Biochemist: The target is a DUF320 domain-containing protein from Nocardia: MLFALSPQAAAATGTASCTGGNLDIQTSPIGMSDGPVNGTVSGTFSGCDLKSVEGTFTGTGNCNDVNATVDADLLWNNGDKTHVSGPFHVPGGTVPPAASNTLPATSGPGAGTNLVVNTGPLDNPAGMVGPCMSDGARSISAPIQSVTLG

The starting design is a 73-residue minibinder: NNPLYVMALAYMKEAKKEGAATEEEFAELAELLEMYFGEELKGDPKVEAKIRKVFRKVYKRMQEKEAERAANQ

Predicted structure:
Amino acid sequence: MLFALSPQAAAATGTASCTGGNLDIQTSPIGMSDGPVNGTVSGTFSGCDLKSVEGTFTGTGNCNDVNATVDADLLWNNGDKTHVSGPFHVPGGTVPPAASNTLPATSGPGAGTNLVVNTGPLDNPAGMVGPCMSDGARSISAPIQSVTLG
Amino acid sequence: NNPLYVMALAYMKEAKKEGAATEEEFAELAELLEMYFGEELKGDPKVEAKIRKVFRKVYKRMQEKEAERAANQ
């Protein structure tokens, strides 16, 4: 008995491998030339124990290239929250190809590990071109291809 | 290739096909896009302003055509 290892129950929180989802982004107008990029992100996950994300971001960019810092909470299905904070680079700006970003988890389940988010491409990228080339894109919806935490 | 350049050109080709852009507007914008995203006048604010002026016009017409189709259904 003293030498027996207790089975380590897999925590329901702290690790995740999601197979889908969607991000909805509201932002200051993003156009052809560099400017401030500030706004909110919200989203849903599928195929995993993560339920949703809600956060804010600040940065700079244009419709070809966006660099921001994101602060967001991941909501787990059981009600727990994980905070992630880090850089987010979108090389296609507001009309991204597929992109991959890594954000440290700073508190809650999975803290000390990294969130890896793979997004895009957009379902209807043509819908962004008009705003980008005129008065600025303010709203972006992007699919989540996959997410891992842990 | 710059994804925005490629997609802007594709948008203008569609707008021409839909009657929302003239041949002259398409040719003008194709040249402006090449200057703005190419090496010669990359990011030039005067070229950008010309692109924006043409694109606002064409984008507005495309939105009007889409609204007309929705109303006629």
């Amino acid at each position: 008995m003293l030498f027996a290892l207790s089975p380590q129950a897999a925590a329901a929180t702290g690790t995740a491998s999601c197979t889908g989802g969607n991000l909805d982004i509201q932002t200051s107008p993003i156009g052809m030339s560099d400017g401030p990029v500030n706004g909110t992100v919200s989203g849903t996950f599928s195929g995993c124990d993560l339920k949703s994300v809600e956060g804010t971001f600040t940065g700079t960019g244009n419709c070809n290239d966006v660099n921001a810092t994101v602060d967001a909470d991941l909501l787990w299905n059981n009600g727990d929250k994980t905070h992630v904070s880090g850089p987010f680079h979108v090389p296609g700006g507001t009309v991204p190809p597929a992109a991959s970003n890594t954000l440290p988890a700073t508190s809650g389940p999975g803290a000390g590990t990294n969130l890896v988010v793979n997004t895009g491409p957009l379902d209807n990228p043509a819908g962004m071109v008009g705003p980008c080339m005129s008065d600025g894109a303010r709203s972006i919806s992007a699919p989540i291809q996959s997410v891992t935490l842990g | 290739n710059n994804p925005l350049y490629v997609m802007a050109l594709a948008y203008m080709k569609e707008a021409k096909k839909e009657g929302a852009a003239t041949e002259e507007e398409f040719a003008e914008l194709a040249e402006l896009l090449e200057m703005y995203f190419g090496e010669e006048l990359k990011g030039d604010p005067k070229v950008e302003a010309k692109i924006r002026k043409v694109f606002r016009k064409v984008y507005k017409r495309m939105q009007e055509k889409e609204a007309e189709r929705a109303a006629n259904q």

How does it sit?

Structural biologist: All structures and outcomes here come from computation, not from an assay. The binder's first and third helices lie against a short helical stretch of the target, Pro125 to Met133. The second and third meet target Met32 on a neighboring loop. At the edges, binder Asn2 hydrogen-bonds to target Asn64, and binder Arg56 forms a salt bridge with target Asp135.

Biochemist: Take Tyr36→Pro/Arg52→Lys. In helix 2, Tyr36 rests on target Met32; in helix 3, Arg52 touches target Ser134 and hydrogen-bonds to its backbone.

Structural biologist: That candidate is a poorer predicted binder. Pro36 has no steady contact, and Lys52 touches target Met32 and Ser134 without the hydrogen bond. Proline may also distort the helix, though either mutation could be responsible.

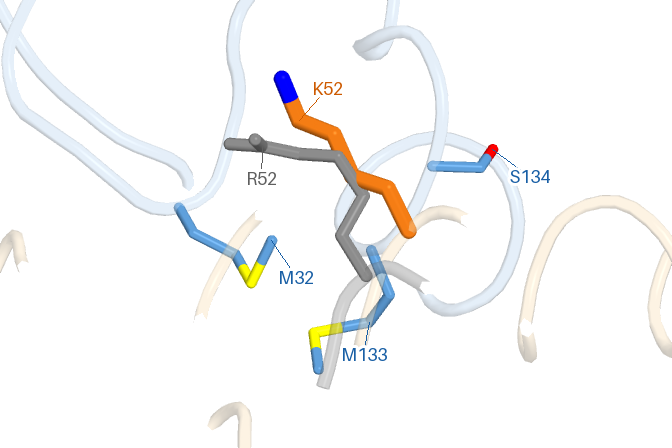
Arg52→Lys near target Met32, Met133 and Ser134, with the old side chain gray, the new one orange and target residues blue. In every panel, a dashed line is a polar contact in that particular model; a bond that most other predictions lack is treated as absent in the text.

Biochemist: What about Tyr36→Thr/Tyr59→Lys? Tyr59, in helix 3, lies on target Gly130 and Pro131.

Structural biologist: The calculation heavily disfavors it and finds no reliable binding arrangement. Glycine and proline offer a surface suited to a flat ring, and removing two rings probably costs too much packing.

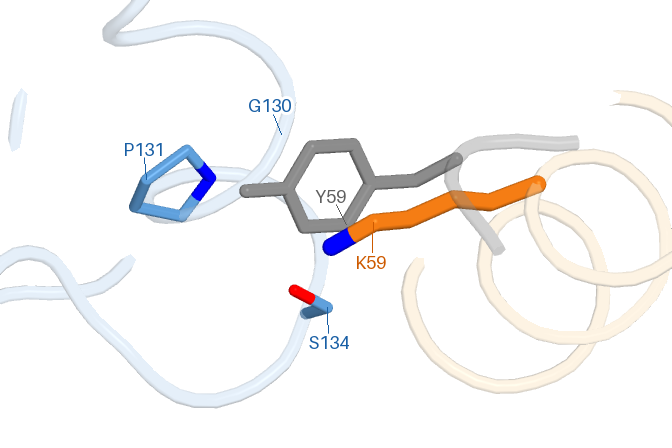
Tyr59→Lys beside target Gly130, Pro131 and Ser134.

Biochemist: And Tyr11→Leu/Phe55→Trp? Tyr11, in helix 1, touches target Val129, while Phe55, in helix 3, covers target Val129, Gly130 and Met133.

Structural biologist: It is inferior by the score. Leu11 still meets Val129, as binder Leu4 now does. Trp55 trades Val129 for Ser134 and hydrogen-bonds to the Gly130 backbone. These contacts don't explain the decline.

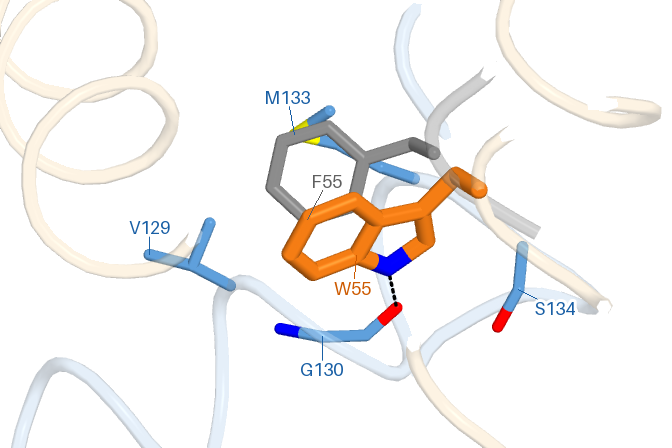
Phe55→Trp with target Val129, Gly130, Met133 and Ser134.

Biochemist: Consider Asn1→Gln/Glu40→Val/Arg52→Lys/Phe55→Trp. The first two are loop positions with no steady target contact.

Structural biologist: This is a better predicted binder and becomes the parent sequence. Lys52 leaves target Ser134 for Met32. Trp55 spans target Val129, Gly130, Met133 and Ser134, and hydrogen-bonds to the Gly130 backbone, which phenylalanine cannot do. The larger ring plausibly helps, but both Trp55 and Lys52 also appeared in poorer candidates, so context matters.

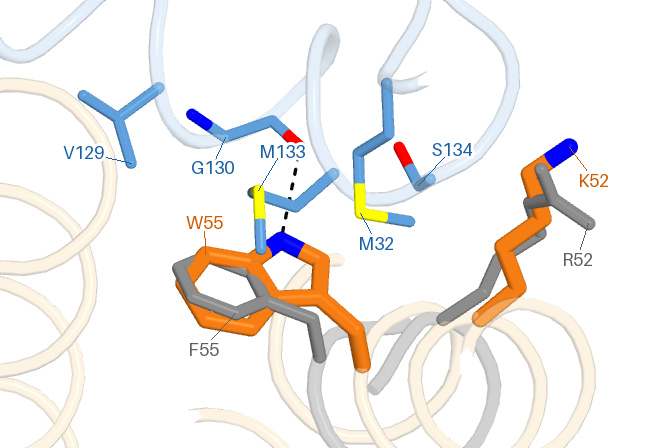
Phe55→Trp and Arg52→Lys among target Met32, Val129, Gly130, Met133 and Ser134.

Biochemist: How does Leu33→Met/Tyr59→Phe compare? Leu33, in helix 2, only grazes target Met133, and Tyr59 still covers Gly130 and Pro131.

Structural biologist: It is expected to be a much weaker binder. Met33 reaches Met133, but Phe59 loses Pro131. Binder Leu4 and Ile51 gain contacts, while Tyr11, Trp55 and Glu48 lose some, including Glu48's hydrogen bond to target Ser33. The tyrosine hydroxyl may help seat the binder, or Met33 may shift it.

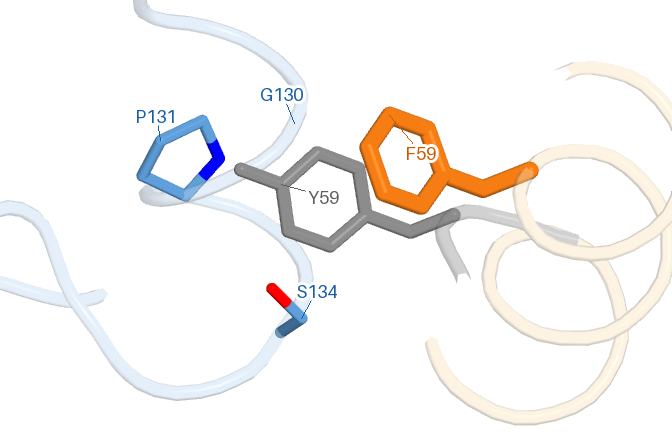
Tyr59→Phe next to target Gly130, Pro131 and Ser134.

Biochemist: Suppose those same positions take Leu33→Met/Tyr59→Arg.

Structural biologist: That falls far below the parent sequence by the score, and its placement is uncertain. Arginine may be a poor substitute for the ring, though Met33 again clouds the comparison.

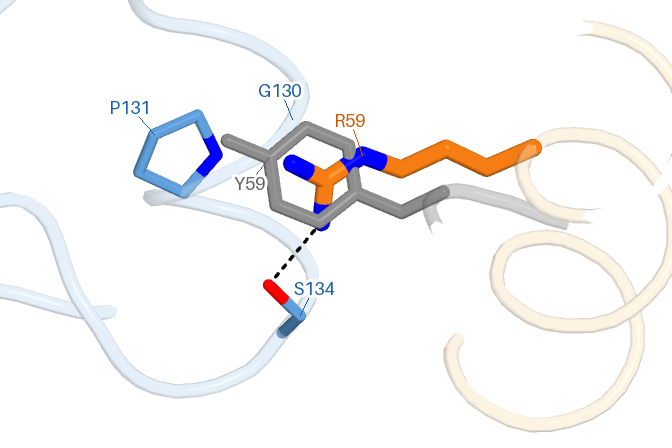
Tyr59→Arg alongside target Gly130, Pro131 and Ser134.

Biochemist: What happens with Leu4→His/Leu33→Ile/Lys52→Arg/Tyr59→His? Leu4, in helix 1, sits against target Cys63, Asn64 and Met133, and Lys52 against target Met32.

Structural biologist: It is a far poorer predicted binder, with no dependable docking. Histidine is more polar than leucine and smaller than tyrosine, so packing could suffer at both ends of the interface.

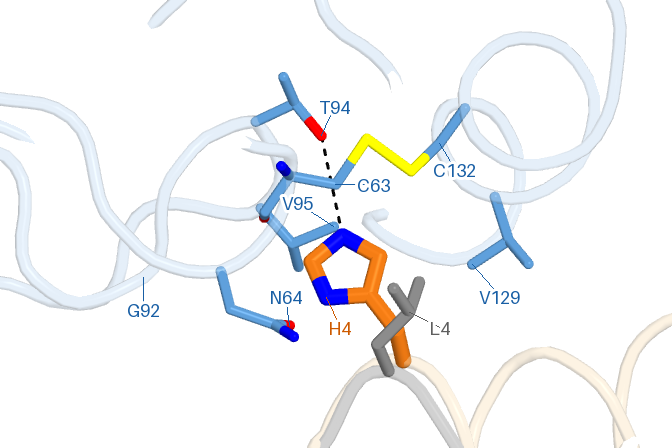
Leu4→His amid target Cys63, Asn64, Gly92, Thr94, Val95, Val129 and Cys132.

Biochemist: Now Tyr11→Ala/Leu33→Met/Glu48→Pro/Arg56→Leu. In this parent sequence, Tyr11 touches target Gly130. In helix 3, Glu48 contacts target Met32 and Ser33, and Arg56 contacts target Ser134 and Asp135.

Structural biologist: The calculation strongly disfavors it and cannot place it convincingly. These mutations remove a ring, the Ser33 hydrogen-bond partner and the salt bridge, and put proline in a helix. Any of that could hurt.

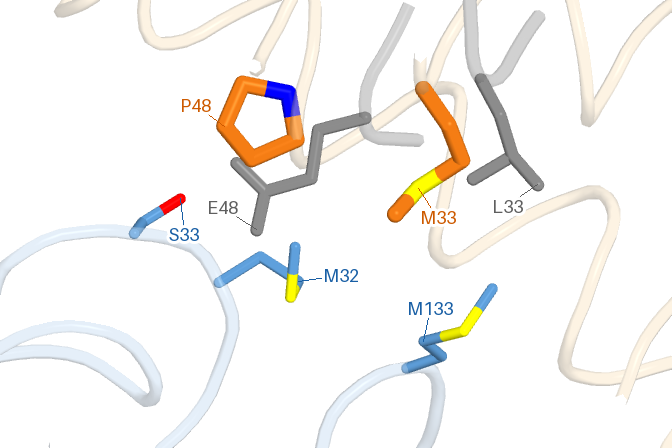
Glu48→Pro and Leu33→Met with target Met32, Ser33 and Met133.

Biochemist: And Ala8→Asp/Lys52→Arg? Ala8, in helix 1, just brushes target Val129 and Met133.

Structural biologist: Expect a much weaker binder; no clear complex emerges. The starting design docks with Arg52, so suspicion falls on Asp8, which would put a charge beside two nonpolar side chains.

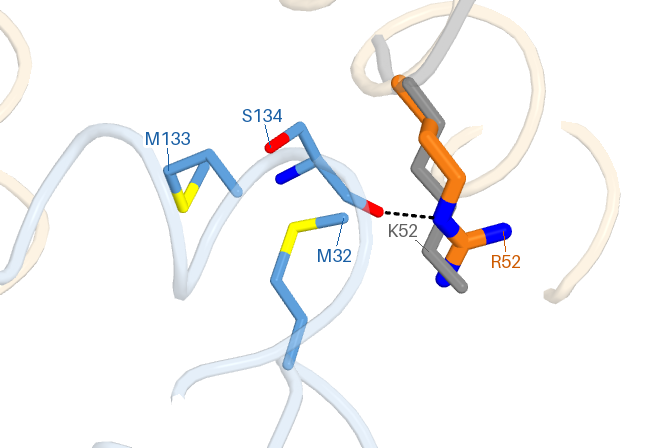
Lys52→Arg near target Met32, Met133 and Ser134.

Biochemist: Where does Ala27→Asn/Val47→Ile/Trp55→Phe/Tyr59→Arg land? Ala27 in helix 2 and Val47 in helix 3 make no steady contact, unlike the two rings around target Gly130.

Structural biologist: It is disfavored by the calculation, but it docks. Arg59 keeps target Gly130 and Pro131 and hydrogen-bonds to Ser134, so arginine can fit here. Phe55 retains only Val129 and Met133, while binder Tyr11 loses Gly130 and Arg56 loses Ser134. Thinner coverage around Gly130 may outweigh the new bond.

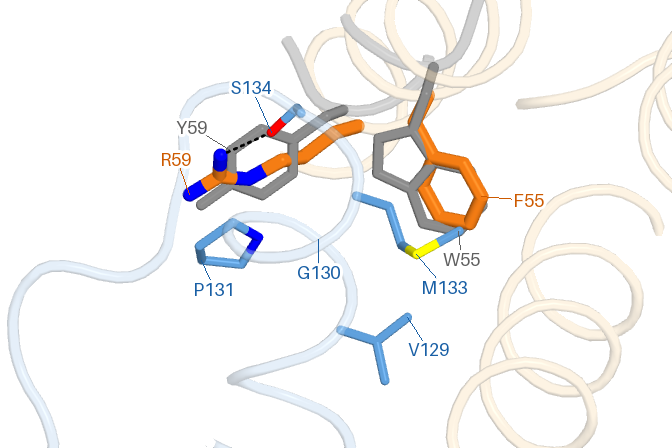
Trp55→Phe and Tyr59→Arg against target Val129, Gly130, Pro131, Met133 and Ser134.

Biochemist: How about Ala8→Met/Tyr59→Thr, at the small residue by target Met133 and the ring over Pro131?

Structural biologist: The score makes it markedly inferior, and the binder has no well-defined position. Methionine may crowd the space at 8, while threonine is probably too short to replace the ring.

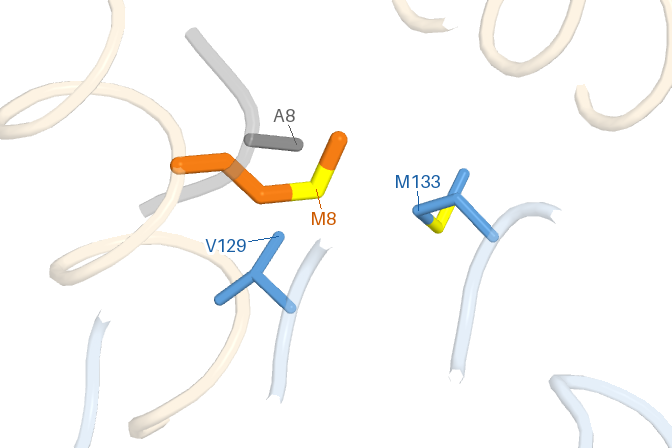
Ala8→Met facing target Val129 and Met133.

Biochemist: Take Met7→Ile/Tyr36→Val/Phe37→Gln/Tyr59→Ser. Met7, in helix 1, contacts target Val95, Pro125 and Val129. Phe37, in helix 2, lightly touches target Asn64 and Met133.

Structural biologist: Predicted binding is far poorer, without a trustworthy arrangement. Three aromatic rings disappear, and branched isoleucine lacks methionine's flexible reach, so much of the nonpolar fit is probably lost.

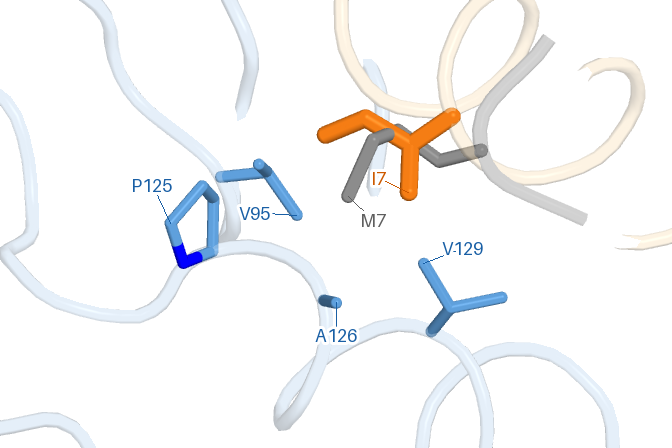
Met7→Ile by target Val95, Pro125, Ala126 and Val129.

Biochemist: What of Tyr11→Glu/Phe37→Tyr/Glu48→Asp/Arg56→Met, which includes the partners of target Ser33 and Asp135?

Structural biologist: It is strongly disfavored, and the calculation settles on no binding mode. Aspartate may be too short to reach Ser33, methionine cannot form the salt bridge, and Glu11 brings charge toward a nonpolar surface.

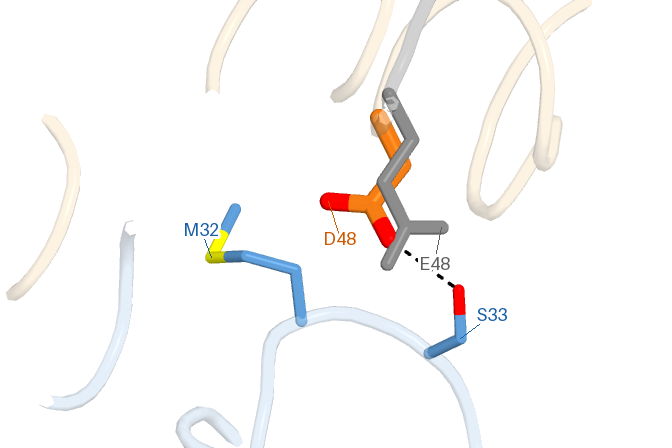
Glu48→Asp beside target Met32 and Ser33.

Biochemist: And Ala8→Arg/Phe37→Tyr? Both old residues skim target Met133.

Structural biologist: This candidate is expected to bind much more weakly, and where it would sit is unclear. Light contact need not mean spare room: a bulky, charged arginine or an added hydroxyl may not fit beside Met133.

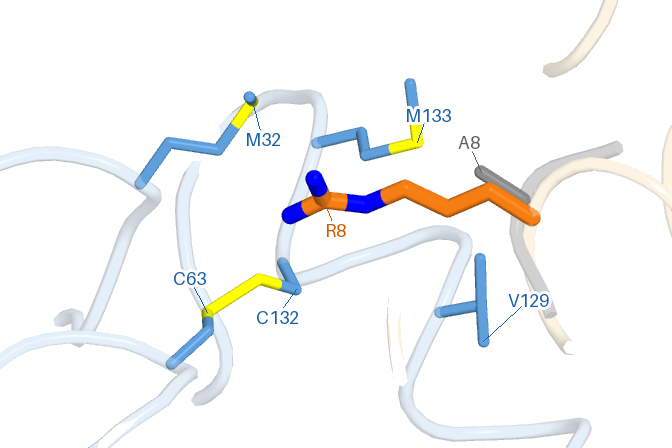
Ala8→Arg among target Met32, Cys63, Val129, Cys132 and Met133.

Biochemist: Consider Leu4→Glu/Ala8→Gln/Arg56→Lys/Tyr59→Asp. The first two residues flank target Met133; the others meet Asp135 and Pro131, respectively.

Structural biologist: By the score it is greatly inferior, with no credible docking. Lysine preserves the charge at 56, so the likelier trouble is three polar or charged groups facing largely nonpolar surfaces.

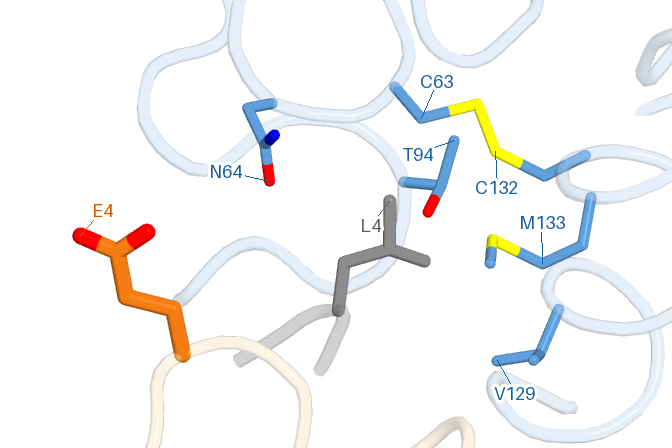
Leu4→Glu, laid onto the parent sequence's pose, with target Cys63, Asn64, Thr94, Val129, Cys132 and Met133.

Biochemist: What about Phe26→Tyr/Val54→Thr? These sit in helices 2 and 3, without steady target contacts.

Structural biologist: The calculation favors it, and it becomes the parent sequence. Neither new residue makes a steady contact, and binder Arg56 loses some packing against target Asp135. The contacts don't account for the gain; an effect on the binder's own fold is possible.

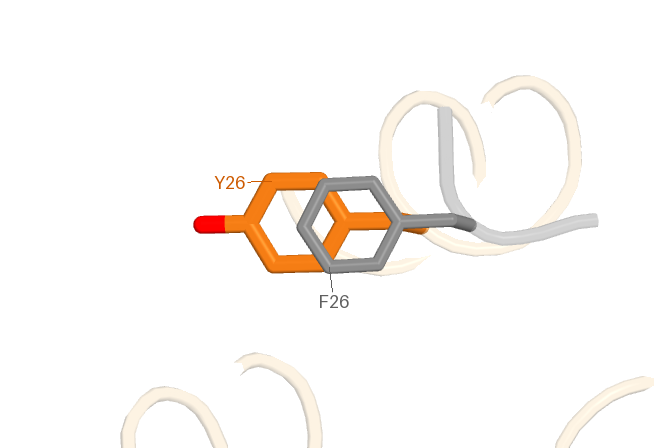
Phe26→Tyr, with no target residue close enough to be drawn.

Biochemist: Now Met7→Phe/Tyr11→Arg/Tyr36→Gln/Phe37→Ala. Met7 still lies by target Val95, Pro125 and Val129, Tyr11 now covers Val129 and Gly130, Tyr36 meets Met32, and Phe37 grazes Met133.

Structural biologist: It is a much poorer predicted binder that cannot be positioned reliably. A rigid ring may not fit where methionine bends, and the other mutations strip aromatic surface from both helices.

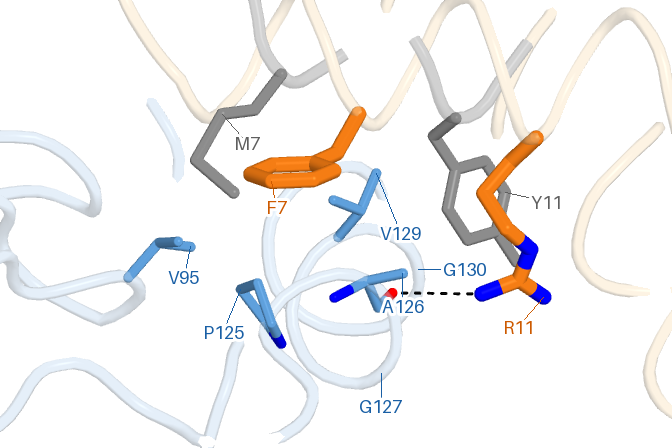
Met7→Phe and Tyr11→Arg near target Val95, Pro125, Ala126, Gly127, Val129 and Gly130.

Biochemist: How does Tyr11→Trp/Tyr36→Ile/Glu48→Asn/Lys52→Phe fare? Apart from Tyr11, all the old residues touch target Met32.

Structural biologist: Far weaker binding is expected, and the complex is poorly defined. Reshaping three neighbors of Met32 at once probably spoils their fit, and Trp11 may be too large. Extra hydrophobicity alone appears insufficient.

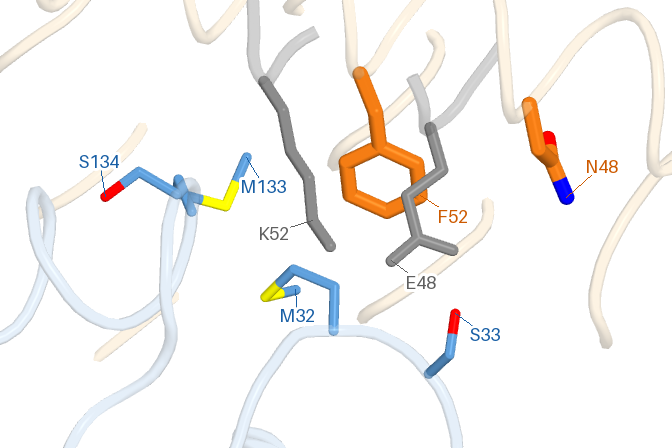
Lys52→Phe and Glu48→Asn with target Met32, Ser33, Met133 and Ser134.

Biochemist: And Leu33→Gln/Lys42→Pro? Leu33 still only grazes target Met133, and Lys42 is a loop residue without steady contact.

Structural biologist: That is superior by the score, and both mutations are kept. Gln33 rests against Met133, binder Phe37 engages target Met32 and Met133, and Lys52 adds Ser134. However, Tyr11 loses Gly130, and Trp55 loses Ser134 and its hydrogen bond, so that bond appears dispensable. Pro42 makes no steady contact but may stiffen its loop. Closer packing around the methionines could explain the gain, though neither mutation is isolated.

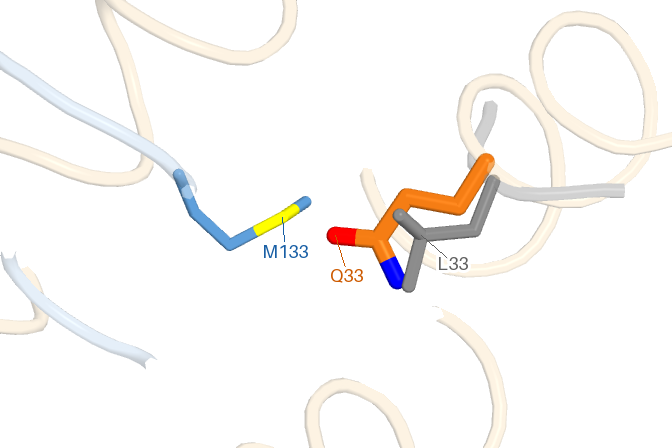
Leu33→Gln next to target Met133.

Biochemist: Which design is best overall?

Structural biologist: That one, a far better predicted binder than the start, with a confidently modelled interface. It carries Asn1→Gln/Phe26→Tyr/Leu33→Gln/Glu40→Val/Lys42→Pro/Arg52→Lys/Val54→Thr/Phe55→Trp.

Its sequence is: QNPLYVMALAYMKEAKKEGAATEEEYAELAELQEMYFGEVLPGDPKVEAKIKKTWRKVYKRMQEKEAERAANQ

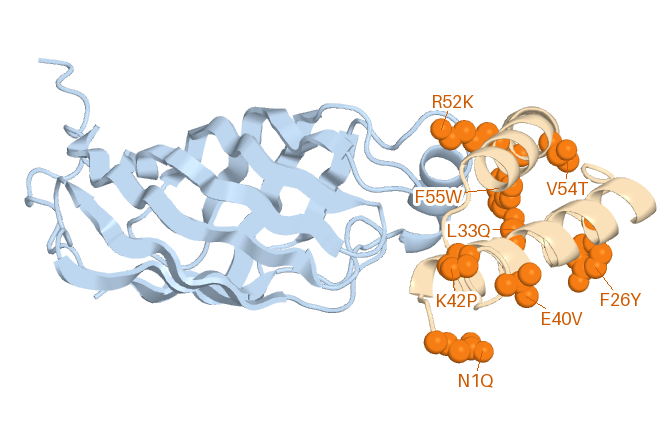
The final complex, with the target pale blue, the binder pale orange and side chains that differ from the start as orange spheres.

Biochemist: So what does this target want from a binder?

Structural biologist: The predictions favor close, mostly nonpolar packing around target Met32, Val129 and Met133. In binder helix 1, that means leucine at 4, flexible methionine at 7, small alanine at 8 and tyrosine at 11. Helix 2 supplies Gln33 against Met133 and aromatic rings at 36 and 37 by Met32, which Ile51 and Lys52 meet from helix 3. The favored designs also put tryptophan at 55 over Val129, Gly130 and Met133, and tyrosine at 59 over Gly130 and Pro131. Polar contacts line the rim: binder Asn2 with target Asn64, Glu48 with Ser33, and Arg56 with Asp135.

The calculations argue against charge at 4, 8 or 11, bulk at 8, proline at helical positions 36 and 48, and replacing Tyr36 or Tyr59. Since mutations always come in groups, these are patterns across candidates, and no single residue's contribution is established.